Interviewer: The target is ribosome-binding factor A from Bacteroidota: MYTKRQNKVSRMLQKEMALIFQSSGLSIRKEIMITVSLVRVSPDLSIAKVYLSIFAVGLEPLSSAAMEIKETALKEVNRHTIELRKKLAARVRNQLKAVPQIKFFLDDSIDYDENIENLINLK

The starting binder is a 122-residue nanobody: EVQLLESGGGEVQPGGSLRLSCAASGFTLGYYMMSWYRQAPGKQREWVSTIHIGGVTVYAESVKGRFTISRDNAKNTLYLQMSSLRAEDTAVYYCAKVRRSPGGSPSYDVSWGQGTLVTVKP

A model of the two together, with the target as the first chain:
């Protein structure tokens, strides 16, 4: 069960990360689209898991080719973690004392038991 | 345990509409990527549409603009609204629950329904 503060911070980070990806070069590539499905923060607010929907335009979602493109795109996002966290920090510095460490995942890897509270709270 | 039960198939004239339903039990539908596939006689099963966990929808080019995937998480049900139906849409339509397999190699675990037949008469 997630606290009210975890839910509030998660929704805020989801919105701000989505805006960051909207302005990034990664979201402009016409073969690949990236959106933020969900953010989960740890109970102590020290880590934020950012779940991404990555779409390989023109490919079937379950194909091996689409899967490889999604994994490659995720690796590229992870190479930019420091830069993305700096952008996030600039956007939320008036709301958070400390910005969590950021970890990126594909949204199709979310653990079932971990997801129940987050999906209920996404609205 | 995990069950997917499709319904709403039937015979329809060209240009007609049908709404397919897929009732899920044994899991919470909104926590998974959900897809529709179809298989015409003598052909391989082909992807039709997917709704991602965050709600983003994607479609095969052959159905884009004619089919709409949606879900109702309160009813634990996936839908496919089909319009402007053509003879080539005749197939058994399958609901699929998709989860990335745990492990080193990327793969998906897919659970299939039994299917519902859609026939578009000539």
């Amino acid at each position: 069960m997630y606290t009210k503060r975890q839910n509030k911070v998660s929704r805020m980070l989801q919105k701000e990360m989505a805006l960051i990806f909207q302005s990034s070069g990664l979201s402009i590539r016409k073969e690949i689209m990236i959106t933020v499905s969900l953010v989960r923060v740890s109970p102590d607010l020290s880590i934020a898991k950012v779940y991404l929907s990555i779409f390989a335009v023109g490919l079937e979602p379950l194909s091996s080719a689409a899967m490889e493109i999604k994994e490659t795109a995720l690796k590229e996002v992870n190479r930019h973690t420091i830069e993305l966290r700096k952008k996030l920090a600039a956007r939320v510095r008036n709301q958070l004392k400390a910005v969590p460490q950021i970890k990126f995942f594909l949204d199709d890897s979310i653990d079932y038991d971990e997801n129940i509270e987050n999906l209920i709270n996404l609205k | 345990e995990v069950q997917l039960l499709e319904s709403g198939g039937g015979e329809v004239q060209p240009g007609g509409s049908l709404r397919l339903s897929c009732a899920a039990s044994g899991f919470t539908l909104g926590y998974y990527m959900m897809s529709w596939y179809r298989q015409a006689p003598g052909k391989q099963r082909e992807w039709v549409s997917t709704i991602h966990i965050g709600g983003v929808t994607v479609y095969a080019e052959s159905v884009k603009g004619r089919f709409t995937i949606s879900r109702d998480n309160a009813k634990n049900t996936l839908y496919l609204q089909m319009s402007s139906l053509r003879a080539e849409d005749t197939a058994v339509y399958y609901c699929a629950k998709v989860r990335r397999s745990p492990g080193g190699s990327p793969s998906y675990d897919v659970s299939w329904g039994q299917g519902t037949l859609v026939t578009v008469k000539p």

How does it sit on the target?

Designer: Every structure and outcome here is a computed prediction, untested by experiment. Numbering runs sequentially along each chain, with no antibody scheme. In the binder's CDR3 loop, R100 and Y108 both engage target M67 and D108. CDR2 gathers H52, V56 and V58 around target F55, while CDR1 reaches target Y112 and I116. Framework residues Y37 and W47 cover the target loop from E60 to L62. This design is our first incumbent, the one to beat.

Interviewer: Is Y31H an upgrade for binding?

Designer: No, it's predicted to be a sideways move. This CDR1 tyrosine rests against target I116 and hydrogen bonds to its backbone. Histidine keeps no stable contact, which suggests those interactions contribute little.

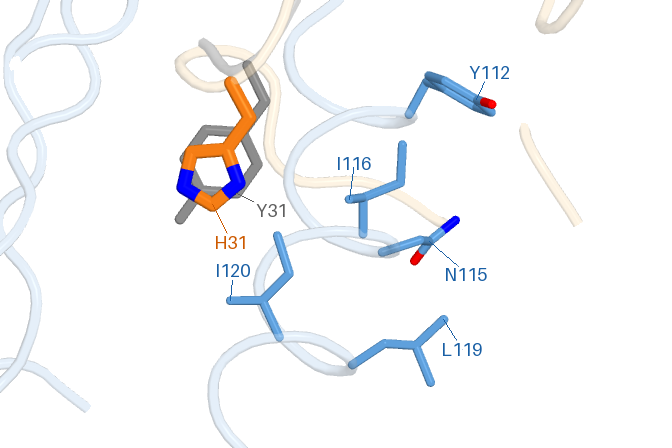
Y31H, with the old side chain gray, the new one orange, and target residues including Y112 and I116 blue. Dashes in these pictures mark polar contacts in a single prediction; the text follows the consensus of the predictions, so the two can differ.

Interviewer: Does the V56I variant hold the target more tightly?

Designer: Seemingly not; its modelled grip stays similar. The larger CDR2 side chain keeps valine's contact with target F55 and also reaches T35, without evident benefit.

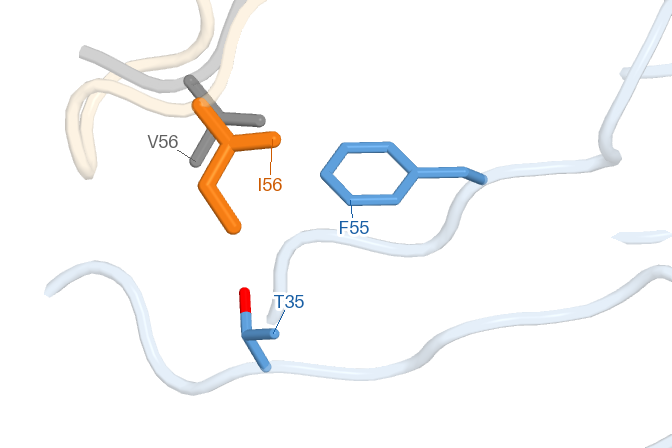
V56I beside target T35 and F55.

Interviewer: Does M33S undermine what the incumbent does well?

Designer: Yes, it undermines predicted binding. Binder M33, in CDR1, only grazes target L62 and D108, yet with serine the complex has no reliable arrangement. Such faint contacts don't explain that; perhaps methionine's bulk supports the neighbouring loops.

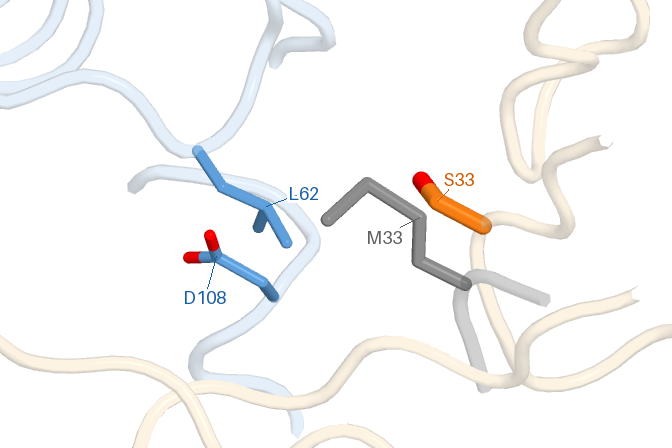
M33S with target L62 and D108.

Interviewer: Is R100L an upgrade?

Designer: No, it's a predicted downgrade. This CDR3 arginine lies against target M67, D108 and S109, forms salt bridges with E71 and D108, and shares a backbone hydrogen bond with D108. With leucine, the binder's placement becomes uncertain, plausibly because an uncharged side chain cannot complement that acidic patch.

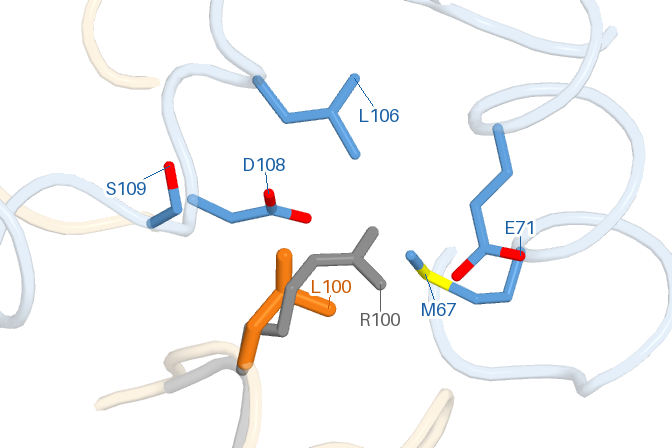
R100L among target M67, E71, D108 and S109.

Interviewer: Does Y31V tighten the hold?

Designer: Apparently not; the computed grip is much the same. Valine still touches target I116 but loses the hydrogen bond, while binder R100 gains a backbone hydrogen bond with target Y112.

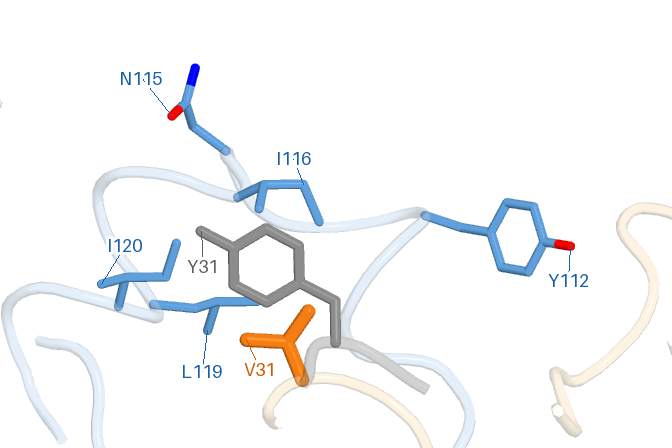
Y31V near target Y112, N115 and I116.

Interviewer: Does S107F undercut the incumbent?

Designer: Yes, binding is expected to suffer. This CDR3 serine merely brushes target M67, and phenylalanine leaves the docking unresolved. A bulky ring might disturb the loop, though the contacts don't establish that.

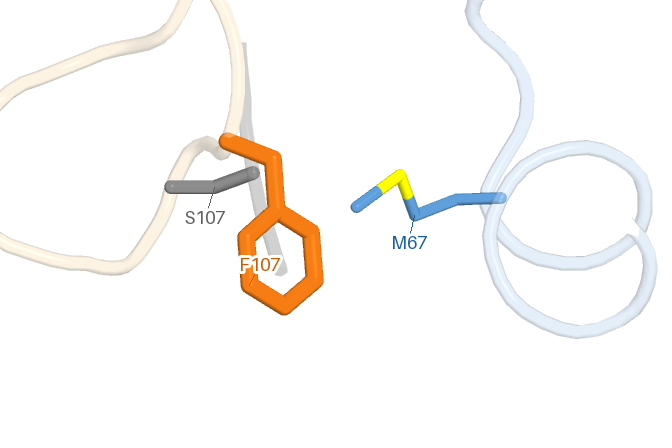
S107F beside target M67.

Interviewer: Is Y31F a step up?

Designer: No, it's a step sideways in the prediction. Phenylalanine retains the packing against target I116 without the hydrogen bond, again suggesting that bond is dispensable.

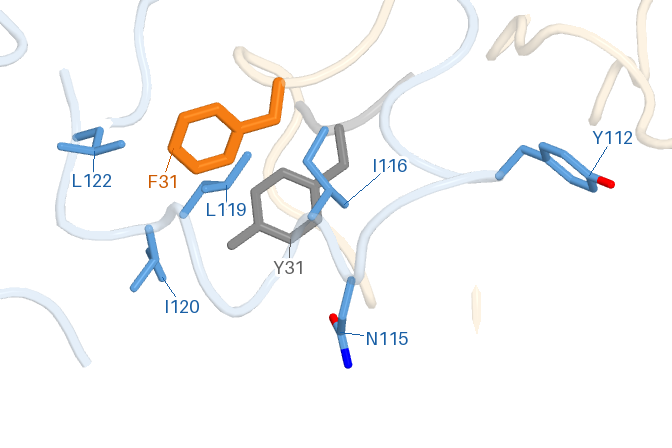
Y31F near target Y112, I116 and L119.

Interviewer: Does the R100W variant grip more firmly?

Designer: Seemingly not; its predicted grip loosens. Arginine's network around target D108 gives way to an uncertain placement. Since leucine also fares worse, hydrophobic bulk appears a poor substitute for arginine's charge and flexible reach.

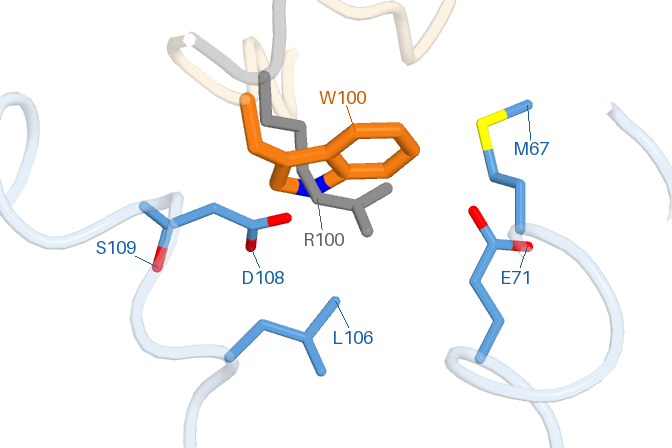
R100W among target M67, E71, D108 and S109.

Interviewer: Does G54M compromise the incumbent?

Designer: Yes, it weakens modelled binding. This CDR2 glycine just skims target S37 and D107, and methionine yields no dependable binding geometry. The loop may need glycine's small size or backbone freedom.

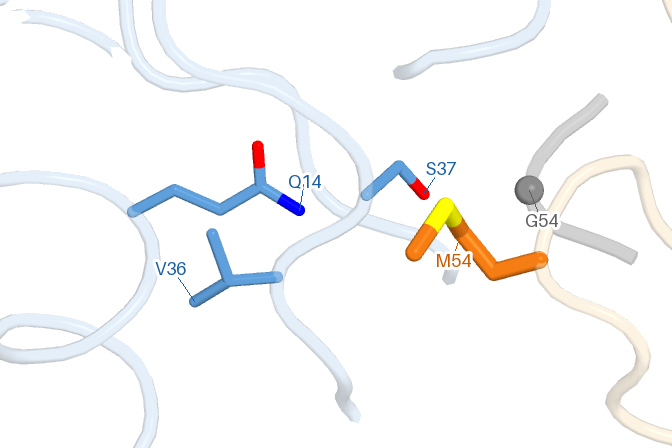
G54M with target Q14, V36 and S37.

Interviewer: Is T28F an upgrade?

Designer: No, predicted binding stays about level. Threonine, in CDR1, has only a glancing contact with target Y112, and the larger ring finds no lasting partner.

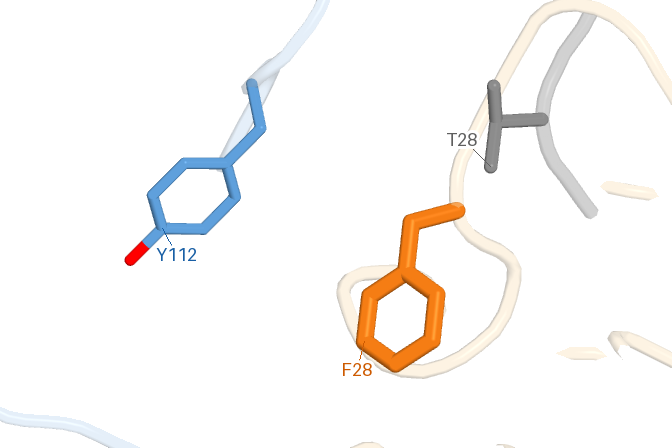
T28F near target Y112.

Interviewer: Does Y108P hold on more tightly?

Designer: It seems not; the modelled grip is similar, although the binder shifts. Proline keeps target L62 but gives up tyrosine's packing against M67 and D108 and its hydrogen bonds to K70 and D108. Binder V98 also leaves target L62, and binder R100 loses its E71 salt bridge and D108 backbone bond. New contacts may compensate: binder M33, Y37 and W47 meet target L62, E60 and G58, respectively.

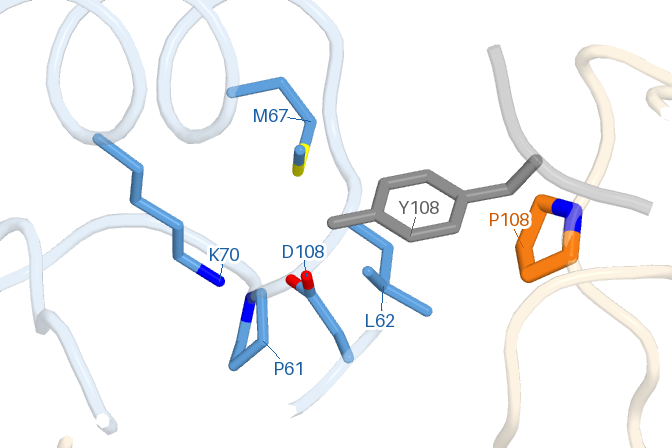
Y108P among target L62, M67, K70 and D108.

Interviewer: Does G30F undermine anything?

Designer: No, it's predicted to keep pace. Neither residue at this CDR1 position consistently reaches the target. The starting design remains the incumbent.

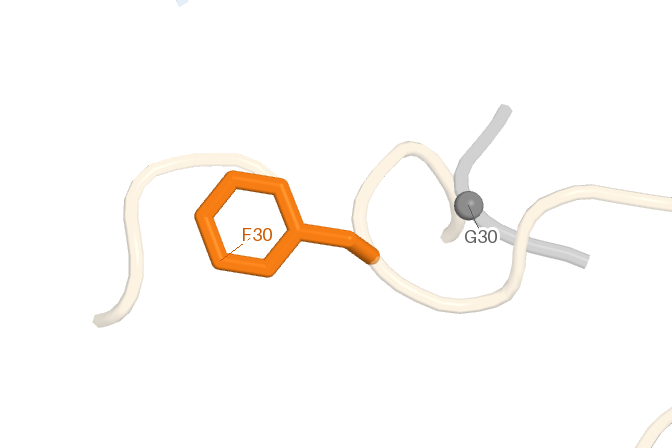
G30F, with no target residue close enough to draw.

Interviewer: Is P106I an upgrade?

Designer: Yes, it's a predicted upgrade and becomes the incumbent. In CDR3, proline touches target M67, whereas isoleucine reaches M67, E71 and L106. Its branched hydrocarbon probably covers this partly hydrophobic surface better. Binder Y37 and W47 also gain contacts with target E60 and L59, respectively. Binder R100 loses its salt bridge to target E71, so that pairing looks expendable.

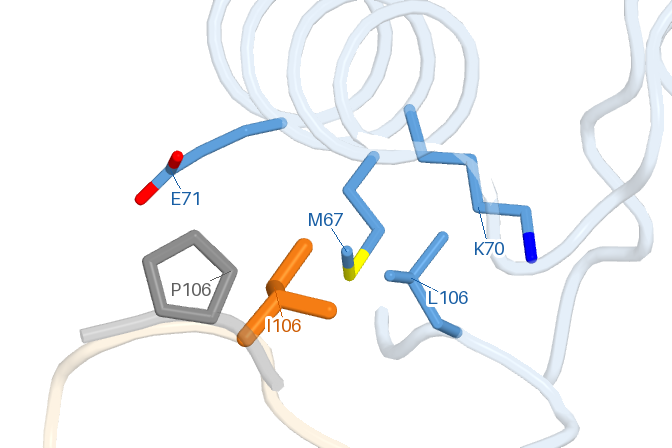
P106I with target M67, K70, E71 and L106.

Interviewer: Does adding Y108H strengthen the hold?

Designer: Seemingly not; the computed grip slackens. Histidine preserves packing against target L62, M67 and D108 and the hydrogen bond to D108, but loses the one to K70, perhaps through its shorter reach. The binder shifts, costing Y32 its hydrogen bond to target D111, P102 its contact with target Y112, and I106 its contact with target M67.

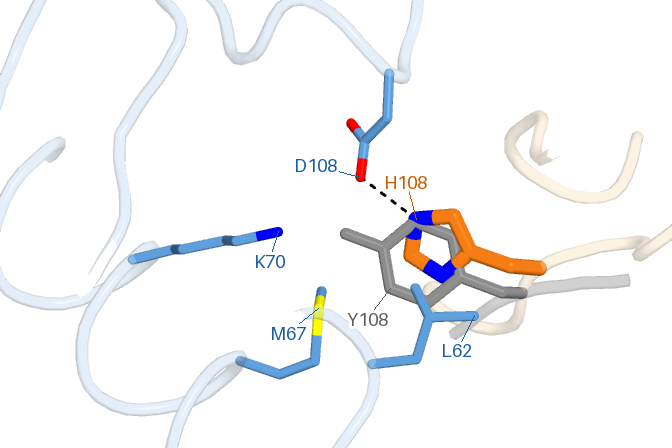
Y108H among target L62, M67, K70 and D108.

Interviewer: With P106I in place, does Y31H undermine the incumbent?

Designer: No, it's predicted to build on it, making Y31H+P106I the incumbent. Neither tyrosine nor histidine maintains a target contact here, so contacts don't explain the gain. The same mutation is neutral in the starting design, which shows how an outcome can depend on the surrounding sequence.

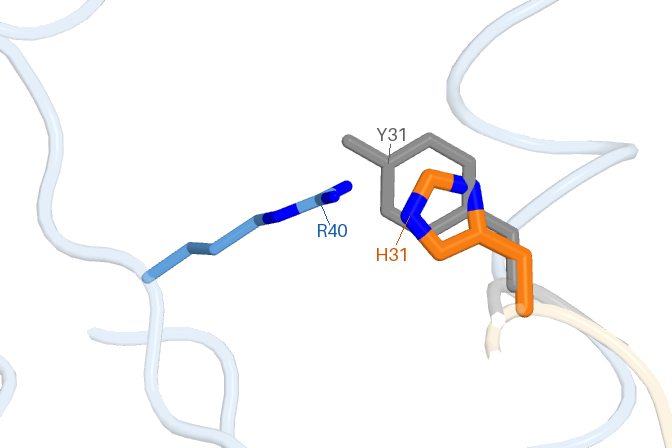
Y31H near target R40.

Interviewer: Is Y108F a step up?

Designer: No, it's a large predicted step down, with no trustworthy placement. Phenylalanine lacks the hydroxyl that can bond to target K70 and D108. An aromatic ring here may need that polar tip. The bonds aren't always essential, though, since proline is tolerated in the starting design with a shifted pose.

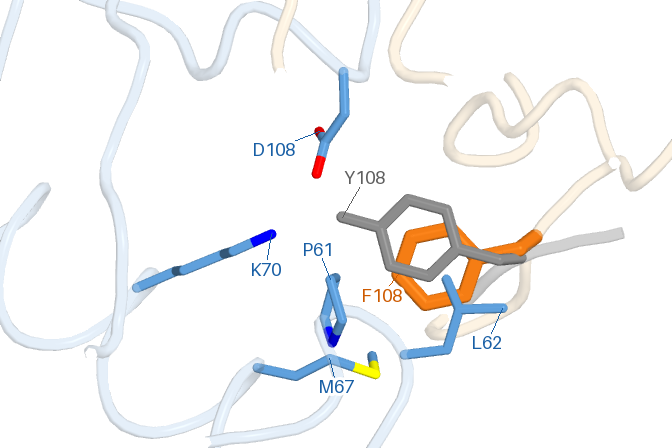
Y108F among target L62, M67, K70 and D108.

Interviewer: Does the H52G variant hold on more tightly?

Designer: Seemingly yes, far more tightly in the prediction, and the mutation joins the incumbent. This CDR2 histidine lies against target F55 and P61, while glycine scarcely reaches F55. However, binder M33 now meets target F55, H31 meets target Y112, and W47 meets target G58. Binder Y32 and R99 lose their interactions with target D111, including a hydrogen bond and a salt bridge. Removing the side chain may let the surrounding surfaces fit together better.

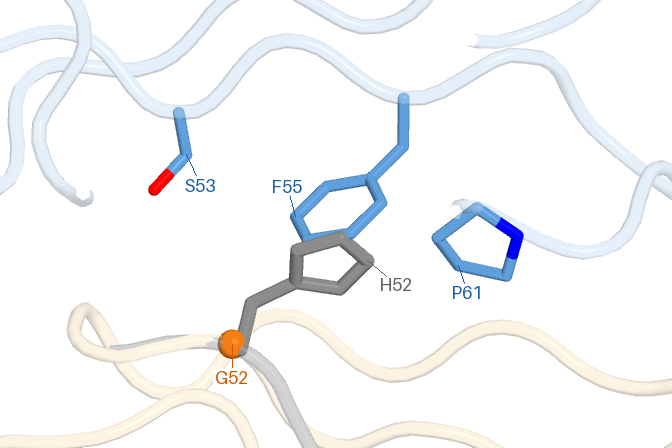
H52G beside target S53, F55 and P61.

Interviewer: Does S107Y undermine that design?

Designer: Yes, expected binding falls, so the incumbent stays. Serine's faint contact with target M67 disappears, and tyrosine finds no stable replacement. Binder G54 gains a backbone hydrogen bond with target S37, but binder I53 loses target D108, and I106 loses target K70 and E71. As with phenylalanine here, the ring may unsettle the loop.

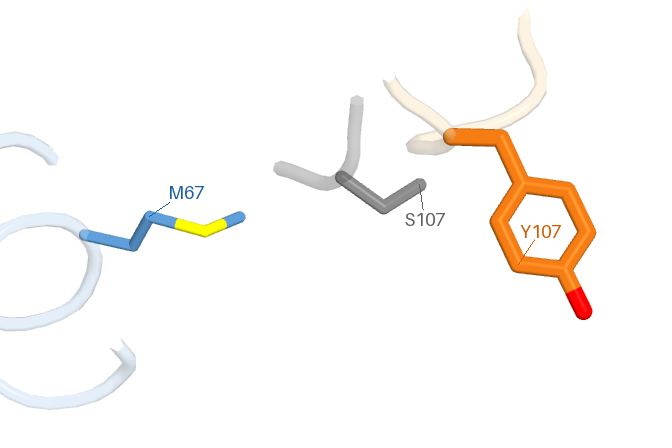
S107Y beside target M67.

Interviewer: Which design comes out best overall?

Designer: Y31H+H52G+P106I, which has a confidently modelled interface and is predicted to bind far better than the start. Its sequence is: EVQLLESGGGEVQPGGSLRLSCAASGFTLGHYMMSWYRQAPGKQREWVSTIGIGGVTVYAESVKGRFTISRDNAKNTLYLQMSSLRAEDTAVYYCAKVRRSPGGSISYDVSWGQGTLVTVKP

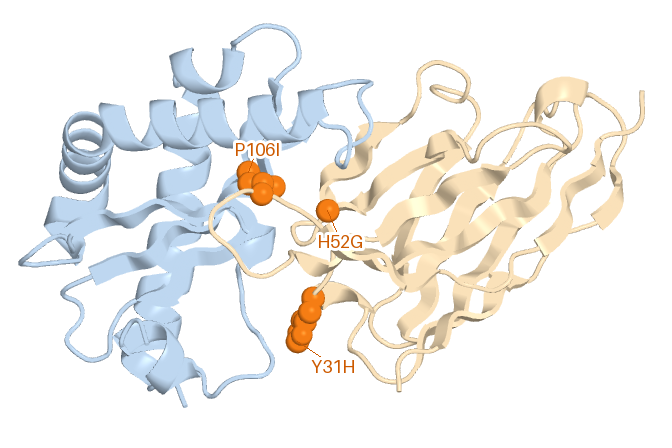
The final complex, with the target pale blue, the binder pale orange, and the changes Y31H+H52G+P106I as orange spheres.

Interviewer: What does this target want from a binder?

Designer: The predictions favor hydrophobic packing around a polar anchor at target D108. In the binder's CDR3, that means arginine at 100 for the salt bridge, tyrosine at 108 to bond with target K70 and D108, and isoleucine at 106 against target M67 and L106. Around target F55, they favor glycine at binder position 52, with binder M33, V56 and V58 supplying nonpolar contacts. The framework aromatics Y37 and W47, along with binder V98, cover the target loop from G58 to L62, though no variant tests them.

Histidine at binder position 31 helps once P106I is present, for unclear reasons, and added rings at 28 or 30 bring no clear gain. The predictions argue against hydrophobic replacements for binder R100, histidine or phenylalanine at 108, serine at 33, methionine at 54, and aromatic bulk at 107.